# Substitutions in an antibody Fv modelled against arsenate reductase

Target, arsenate reductase from Actinomycetota (possibly one domain): MDYVAVNYRKEPPDEATLRDILGKLEDEPTALVRRDALFKKLELTDADVSTVDQIVETILANKMIMQRPVVVVGDTAIIGRPKERIRELLGG

Starting Fv: VH: QVQLVQSGAEVKKPGASVKVSCKAFGYTFTSHVMHWVRQAPGQGLEWVGWIWVGLNKTNYAQKFQGRVTMTRDTSISTAYMELSRLRSDDTAVYYCARLNLSDYIEDVEDYWGQGTMVTVSS VL: DIQMTQSPSSVSASVGDRVTIACRASQSVSSELNWYQQRPGKAPQLLIYAASNLQSGVPSRFSGSGSGTDFTLTINSLQPEDFATYYCQQHKQIPITFGGGTKLEIK

Predicted structure:
């Protein structure tokens, strides 16, 4: 049972890694951008983060806006919220 | 190495407009926010606004809303700030900057252009 | 808007002195506060980010402390090159706002 959970807060993903995650994500791509108080403080709107290119550029410009954790197993990635999703991905 | 190079000084009459350019070197232009900050002679620093270069999304301080427009040309890695209906109290050095907005550990460098003096006089 | 109040507005000090500059935010900015040094005719330079972290290349005689609303920049053993104007800057929310500055002059 192999998986990678990456703490992008300290080692933010480069563009290539971010696009790879988005290509594997089971969630809608836009779900990778947090929609909490930070999103409002930055005055972002859903229209600003509707395409993959927009999502990438937003996260590269402010790494804290990226949803965490992200769990990658082979060709599949998920947002590990709630944490039960991680267990399901790993074969539970 | 990262460098921001701004256009030269401008002298304008009240009511005119000015457009200041800021050419970026040494980093991926579209992956950062560009800030504009001004400083009137003998005064403090005042944030004018920012542009999310990749998104082409802007936000301006309320006092400039309706008079400032921030744009960019990604083909030449250049950001622009245009200020219209100039008044004498718009006389200032205008800086473009890529600011470090880390809340603690993130190591994001701070880079400023050399500044562009805009003088508004009748 | 978050108002940033610096004190004192100016200070006269001698080489070797310890100087403390205060910055107060009108509401909590957590640790999202930077300190800048500006020498005459130059762009501001980042000294301290996230309230207490020294920017690369900044001498260890500079230190920052505080969180929430009350912040302090301290310069231990003042040097001739430290005579400049200092600004605090919050980035908790836009508009990004700066303190009014503290001019540090040689006594």

The site centred on a largely helical, hydrophobic patch (Leu42, Leu44, Thr58, Leu60, Ala61), with charged residues including Arg9, Lys41 and Glu43 around it. CDR-H2 supplied most starting contacts. Numbering is sequential along each chain; antibody residues are marked VH or VL, and unmarked residues are the target's.

All structures and binding outcomes here were computed, not measured. Each design was made from, and compared with, the best so far, termed the incumbent.

## VH Gly54 to Asp, Leu55 to Pro and Tyr104 to Val

VH Gly54 grazed Glu57, VH Leu55 lay against Asp48 and Gln54, and VH Tyr104 met Arg9. The variant gave a large loss of predicted affinity. No reliable pose emerged; a distorted CDR-H2 was one possible cause.

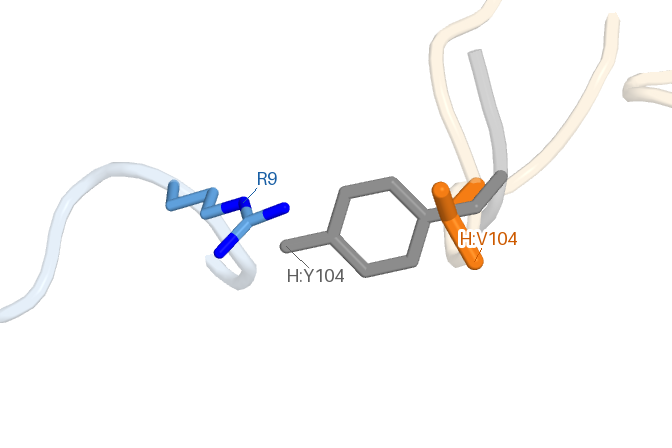
VH Tyr104 to Val, overlaid on the earlier pose near Arg9, with the old side chain gray, the new orange and the target blue. In every panel, a dashed line is a polar contact in that particular model; the text goes by what most predictions agree on, which may be fewer bonds.

## VH Ser31 to Ala, Leu55 to Gly and Asn59 to Val

VH Ser31 contacted Leu60, VH Leu55 met Asp48 and Gln54, and VH Asn59 hydrogen-bonded to Glu43. This set was predicted to underperform the incumbent greatly. It could not be placed confidently, perhaps because packing and polar groups were removed together.

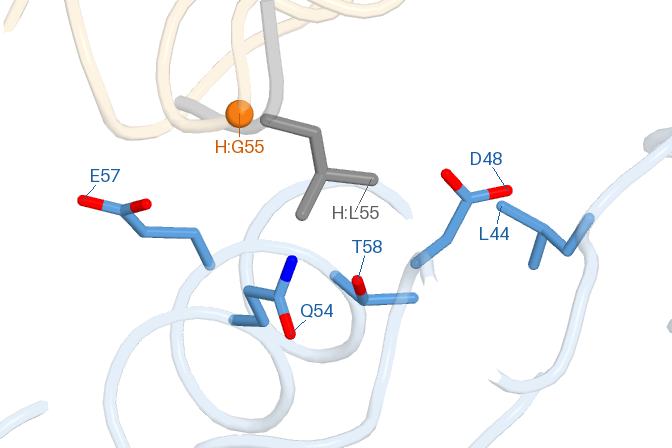
VH Leu55 to Gly, overlaid near Asp48, Gln54 and Glu57.

## VH Trp50 to Phe, Trp52 to Glu and Glu106 to Trp

Both tryptophans touched Leu42, and VH Trp52 also covered Leu44, Thr58 and Ala61; VH Glu106 had no steady partner. Compared with the incumbent, this design showed much lower modelled affinity. Its pose was uncertain, though a charge facing the hydrophobic patch was a plausible liability.

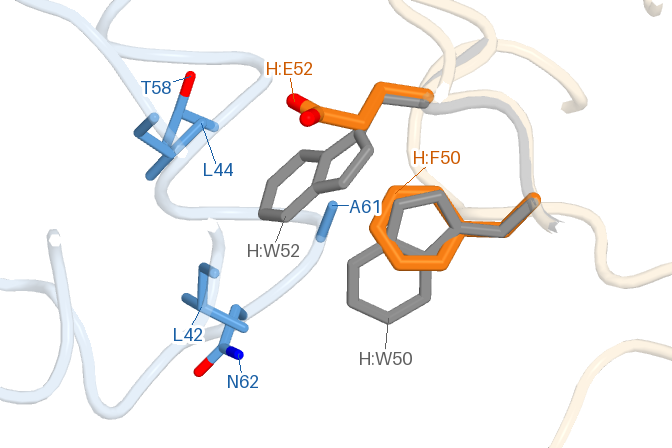
VH Trp52 to Glu and Trp50 to Phe, overlaid near Leu42, Leu44 and Ala61.

## VL Ile94 to Thr

VL Ile94, in CDR-L3, rested against Glu43. With threonine, predicted affinity stayed about level. The new residue kept that contact and hydrogen-bonded to Glu43, against which VH Asn59 now also packed. The bond may merely have replaced one to water.

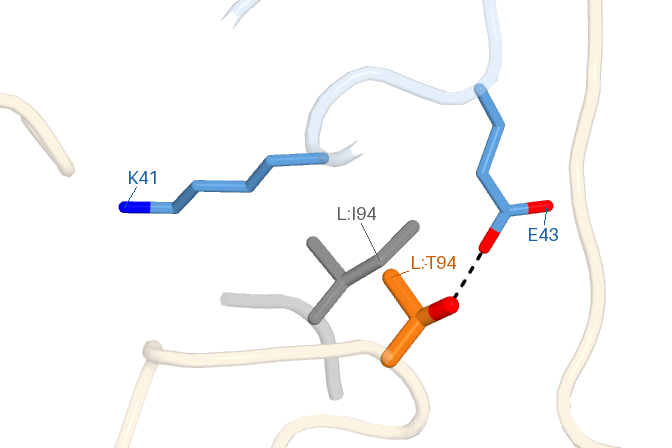
VL Ile94 to Thr, with Lys41 and Glu43.

## VH Gly54 to Thr

VH Gly54 made only glancing contact with Glu57. Threonine brought a large predicted loss of affinity. No dependable pose remained, and this CDR-H2 position may need glycine's small size or backbone freedom.

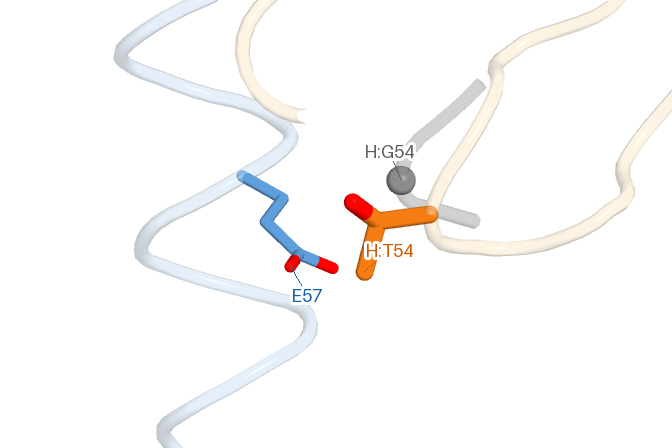
VH Gly54 to Thr, overlaid near Glu57.

## VH Val33 to Phe

VH Val33, in CDR-H1, just reached Ala61. The phenylalanine design was predicted to underperform the incumbent. Its placement was unreliable, possibly because the ring exceeded the available space.

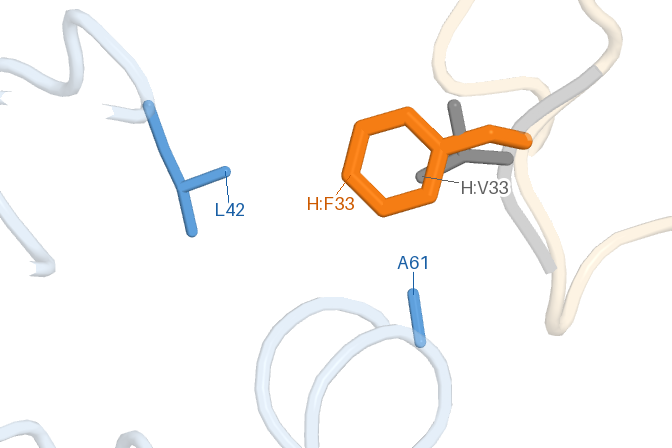
VH Val33 to Phe, with Leu42 and Ala61.

## VH Trp52 to Thr

VH Trp52 lay across Leu42, Leu44, Thr58 and Ala61. Against the incumbent, the threonine design showed a large loss of computed affinity. It lacked a confident pose; threonine was probably too short and polar for this patch.

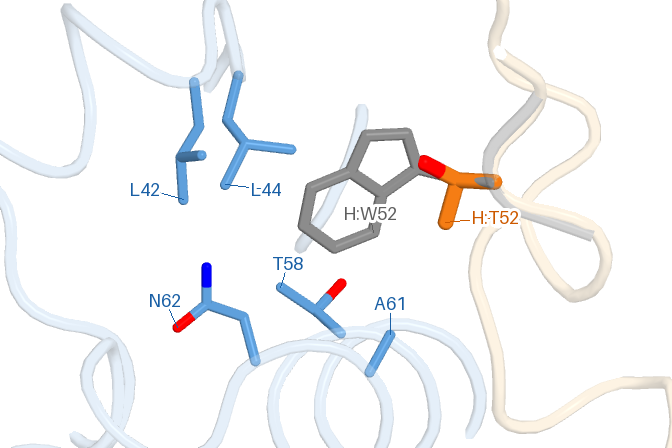
VH Trp52 to Thr, overlaid near Leu42, Leu44, Thr58 and Ala61.

## VH Tyr104 to Phe

VH Tyr104, in CDR-H3, leaned on Arg9. With phenylalanine, expected affinity held roughly steady. The ring retained Arg9 and also reached Met64, suggesting that the hydroxyl was dispensable.

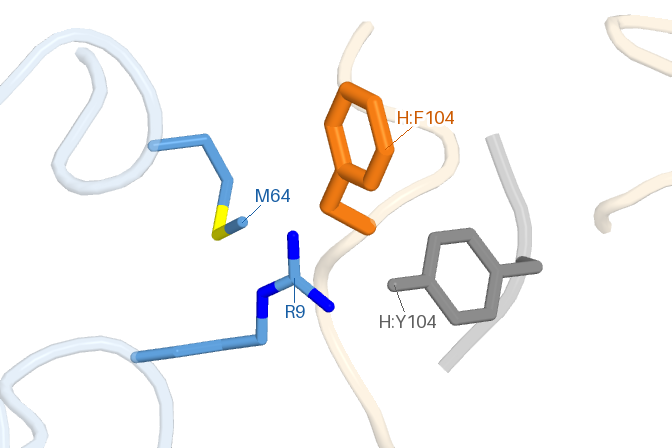
VH Tyr104 to Phe, with Arg9 and Met64.

## VH Trp50 to Phe, VH Leu55 to Tyr and VL Lys92 to Trp

VH Trp50 contacted Leu42, VH Leu55 met Asp48 and Gln54, and VL Lys92 brushed Lys41. These substitutions produced a steep drop in predicted affinity. Without a trustworthy pose, the cause could not be assigned.

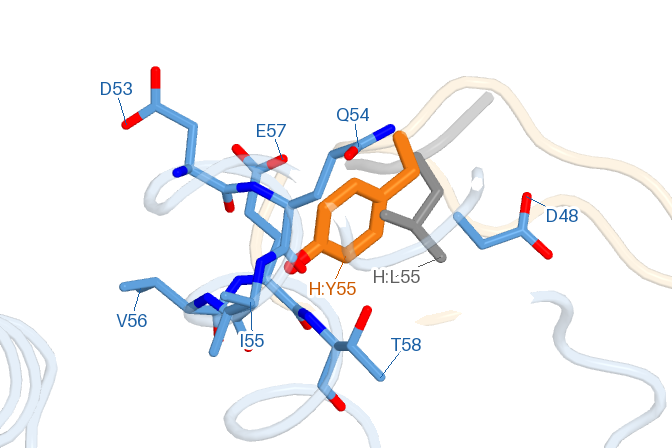
VH Leu55 to Tyr, overlaid near Asp48, Gln54 and Thr58.

## VH Val33 to Ile, Tyr104 to Asp and Ile105 to Thr

VH Val33 grazed Ala61, VH Tyr104 lay against Arg9, and VH Ile105 had no stable contact. The set was predicted to outperform the incumbent, until then the starting Fv, and all three substitutions were carried forward.

VH Ile33 and VH Asp104 only brushed Ala61 and Arg9, respectively, and VH Thr105 remained unengaged. VH Asn59 exchanged its hydrogen bond to Glu43 for packing. Better hydrophobic filling or attraction to Arg9 may have helped, but the contacts did not explain the gain.

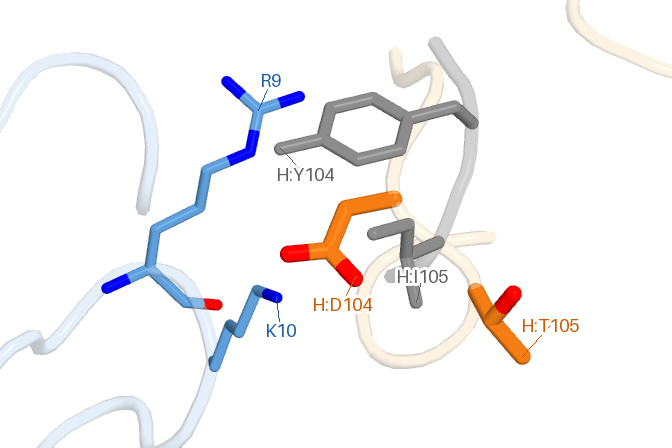
VH Tyr104 to Asp and Ile105 to Thr, with Arg9 and Lys10.

## VH Ile33 to Val, Trp52 to Phe and Asp107 to Asn

VH Ile33 skimmed Ala61, VH Trp52 covered the hydrophobic patch, and VH Asp107 lightly touched Lys63 and Met64. Relative to the new incumbent, this design showed far weaker predicted binding.

VH Val33 grazed Leu42 and Asn62, VH Phe52 traded Thr58 for Asn62, and VH Asn107 hydrogen-bonded to the Arg9 backbone. CDR-H1 contacts also rearranged. Smaller hydrophobic side chains or the lost charge could have contributed.

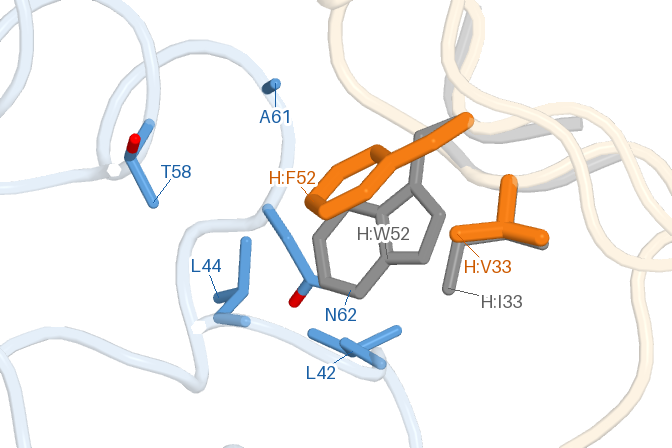
VH Trp52 to Phe and Ile33 to Val, with Leu42, Ala61 and Asn62.

## VH Ser31 to Ile, Ser102 to Trp and Asp104 to Tyr

VH Ser31 contacted Leu60 and shared a backbone hydrogen bond with Ala61; VH Ser102 grazed Met64, and VH Asp104 grazed Arg9. For this variant, modelled affinity fell.

VH Ile31 kept both contacts, but the pose shifted, with VH Trp102 against Leu38, Lys41 and Leu42 and VH Tyr104 just reaching Met64. VL His91 lost its hydrogen bond to Lys41, and VL Ile94 left Glu43. These losses may have outweighed the new contacts.

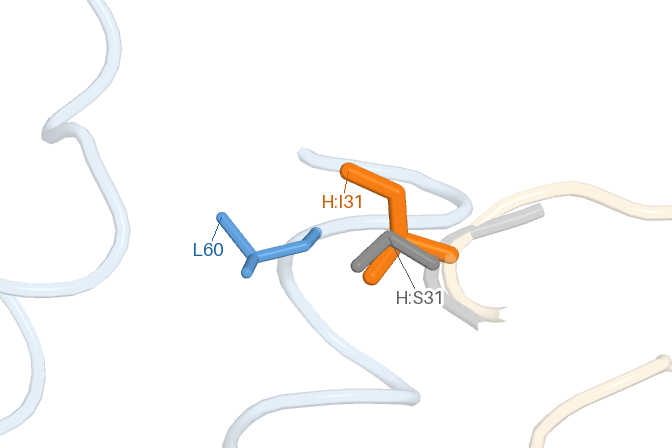
VH Ser31 to Ile, with Leu60.

## VH Ile33 to Val

VH Ile33 had only marginal contact with Ala61. Reverting it alone gave a large loss of predicted affinity. Valine touched Ala61 just as lightly, so the contacts offered no explanation. Isoleucine's extra carbon may have supported neighbouring loops in this background without phenylalanine's bulk.

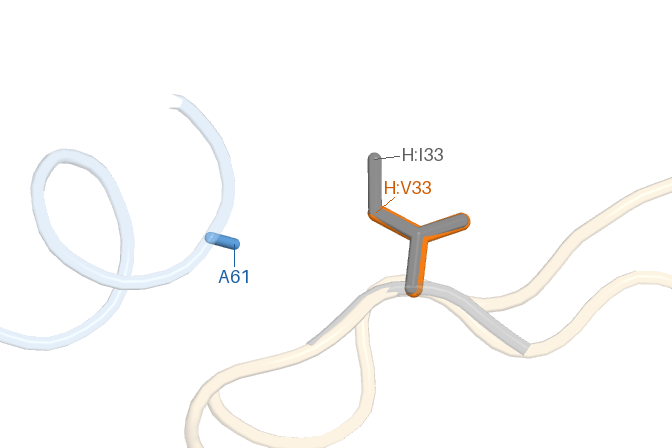
VH Ile33 to Val, with Ala61.

## VL Ile94 to Val

VL Ile94 sat against Glu43. The valine design roughly matched the incumbent in predicted affinity and was not retained. The contact persisted, while VH Trp50 gained Glu43 and VH Lys57 lost Leu44. As with threonine, the position appeared tolerant.

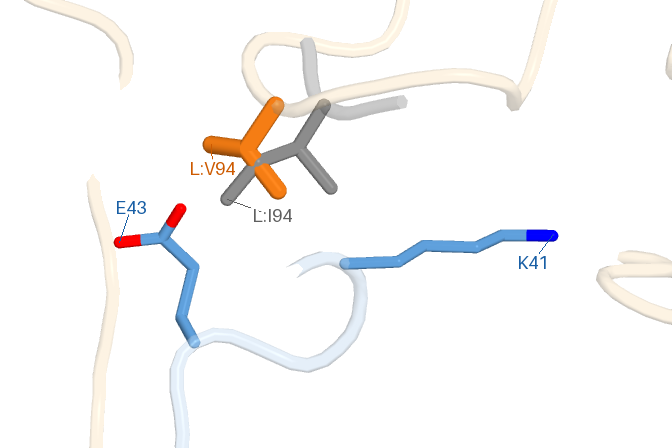
VL Ile94 to Val, with Lys41 and Glu43.

## VH His32 to Ile, Trp50 to Ile and Asp107 to Phe

VH His32 brushed Ala61, VH Trp50 rested on Leu42, and VH Asp107 skimmed Lys63 and Met64. Compared with the incumbent, this design showed a severe loss of computed affinity. No pose was convincing; removing an aromatic surface or an acid near Lys63 might have contributed.

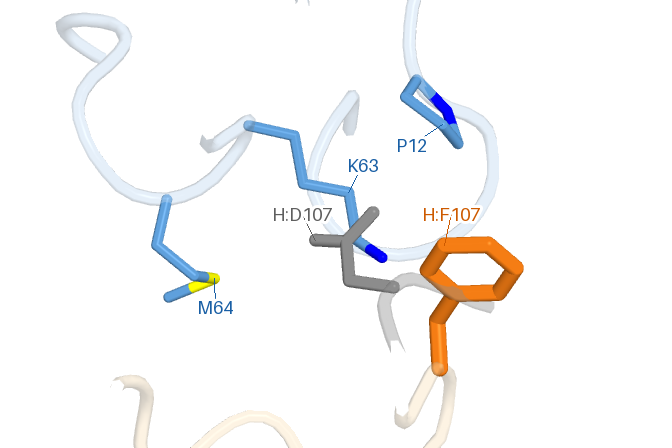
VH Asp107 to Phe, with Pro12, Lys63 and Met64.

## VH Trp52 to Leu

VH Trp52 still spanned Leu42, Leu44, Thr58 and Ala61. With leucine, predicted affinity rose, and this design became the incumbent.

VH Leu52 kept only Leu42 and Ala61, and the pose shifted. VH Trp50 reached Lys41, VH Leu55 moved from Gln54 to Glu57, and VH Ser31 exchanged its earlier contacts for a hydrogen bond to the Leu60 backbone. Leucine probably preserved the hydrophobic cover that threonine could not, while letting the loops settle more favorably than tryptophan did.

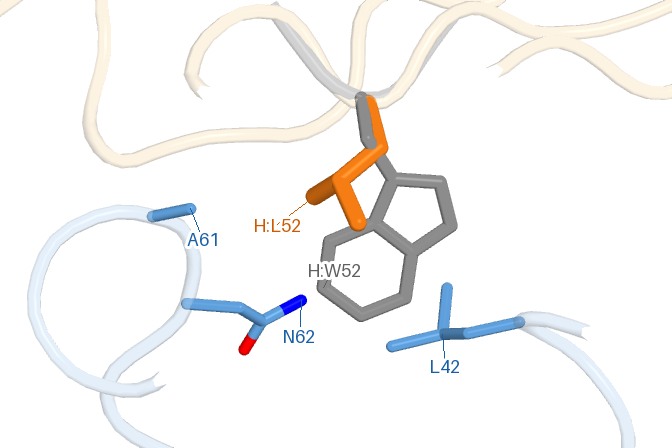
VH Trp52 to Leu, with Leu42, Ala61 and Asn62.

## VH Thr28 to Lys

VH Thr28, in CDR-H1, had no persistent target contact. Lysine gave approximate parity in predicted affinity and was not kept. It grazed Glu11, while VH His32 hydrogen-bonded to Glu11 and VH Ser31 met Pro12. These peripheral contacts were perhaps too exposed to add much.

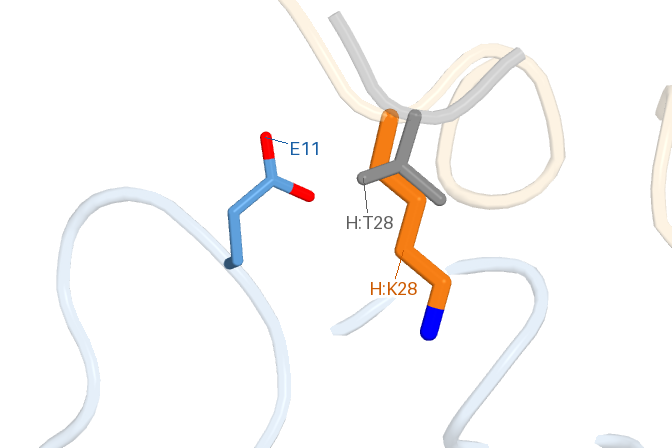
VH Thr28 to Lys, with Glu11.

## The resulting Fv and the target's preferences

The best design carried VH Val33 to Ile, Trp52 to Leu, Tyr104 to Asp and Ile105 to Thr. It was predicted to bind far better than the start, with a moderately confident interface.

Final Fv: VH: QVQLVQSGAEVKKPGASVKVSCKAFGYTFTSHIMHWVRQAPGQGLEWVGWILVGLNKTNYAQKFQGRVTMTRDTSISTAYMELSRLRSDDTAVYYCARLNLSDDTEDVEDYWGQGTMVTVSS VL: DIQMTQSPSSVSASVGDRVTIACRASQSVSSELNWYQQRPGKAPQLLIYAASNLQSGVPSRFSGSGSGTDFTLTINSLQPEDFATYYCQQHKQIPITFGGGTKLEIK

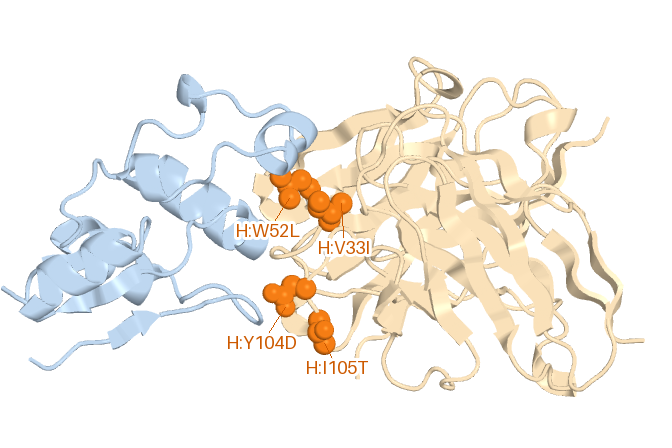
The final complex, with the target pale blue, the Fv pale orange and side chains differing from the start as orange spheres.

The predictions favored a hydrophobic CDR-H2 centre, with VH Trp50 on Lys41 and Leu42, VH Leu52 on Leu42 and Ala61, and VH Leu55 on Glu57, Thr58 and Ala61. Single substitutions most clearly supported medium-sized aliphatic residues, VH Ile33 and VH Leu52, and retaining VH Gly54.

Complementary polar groups surrounded this centre in the model, although their individual contributions were not isolated. Salt bridges joined VH Asp104 to Arg9, VH Asp107 to Lys63 and Arg68, and VL Glu32 to Kys41's position in the helix, Lys41, while VH Lys57 and VH Asn59 hydrogen-bonded to Glu43. VH position 28 and VL position 94 tolerated the substitutions tried.

The predictions argued against threonine at VH 52 or 54 and against phenylalanine or a return to valine at VH 33. Replacing VH Trp50, Leu55 or Asp107 also looked unfavorable, although that evidence came only from combined substitutions.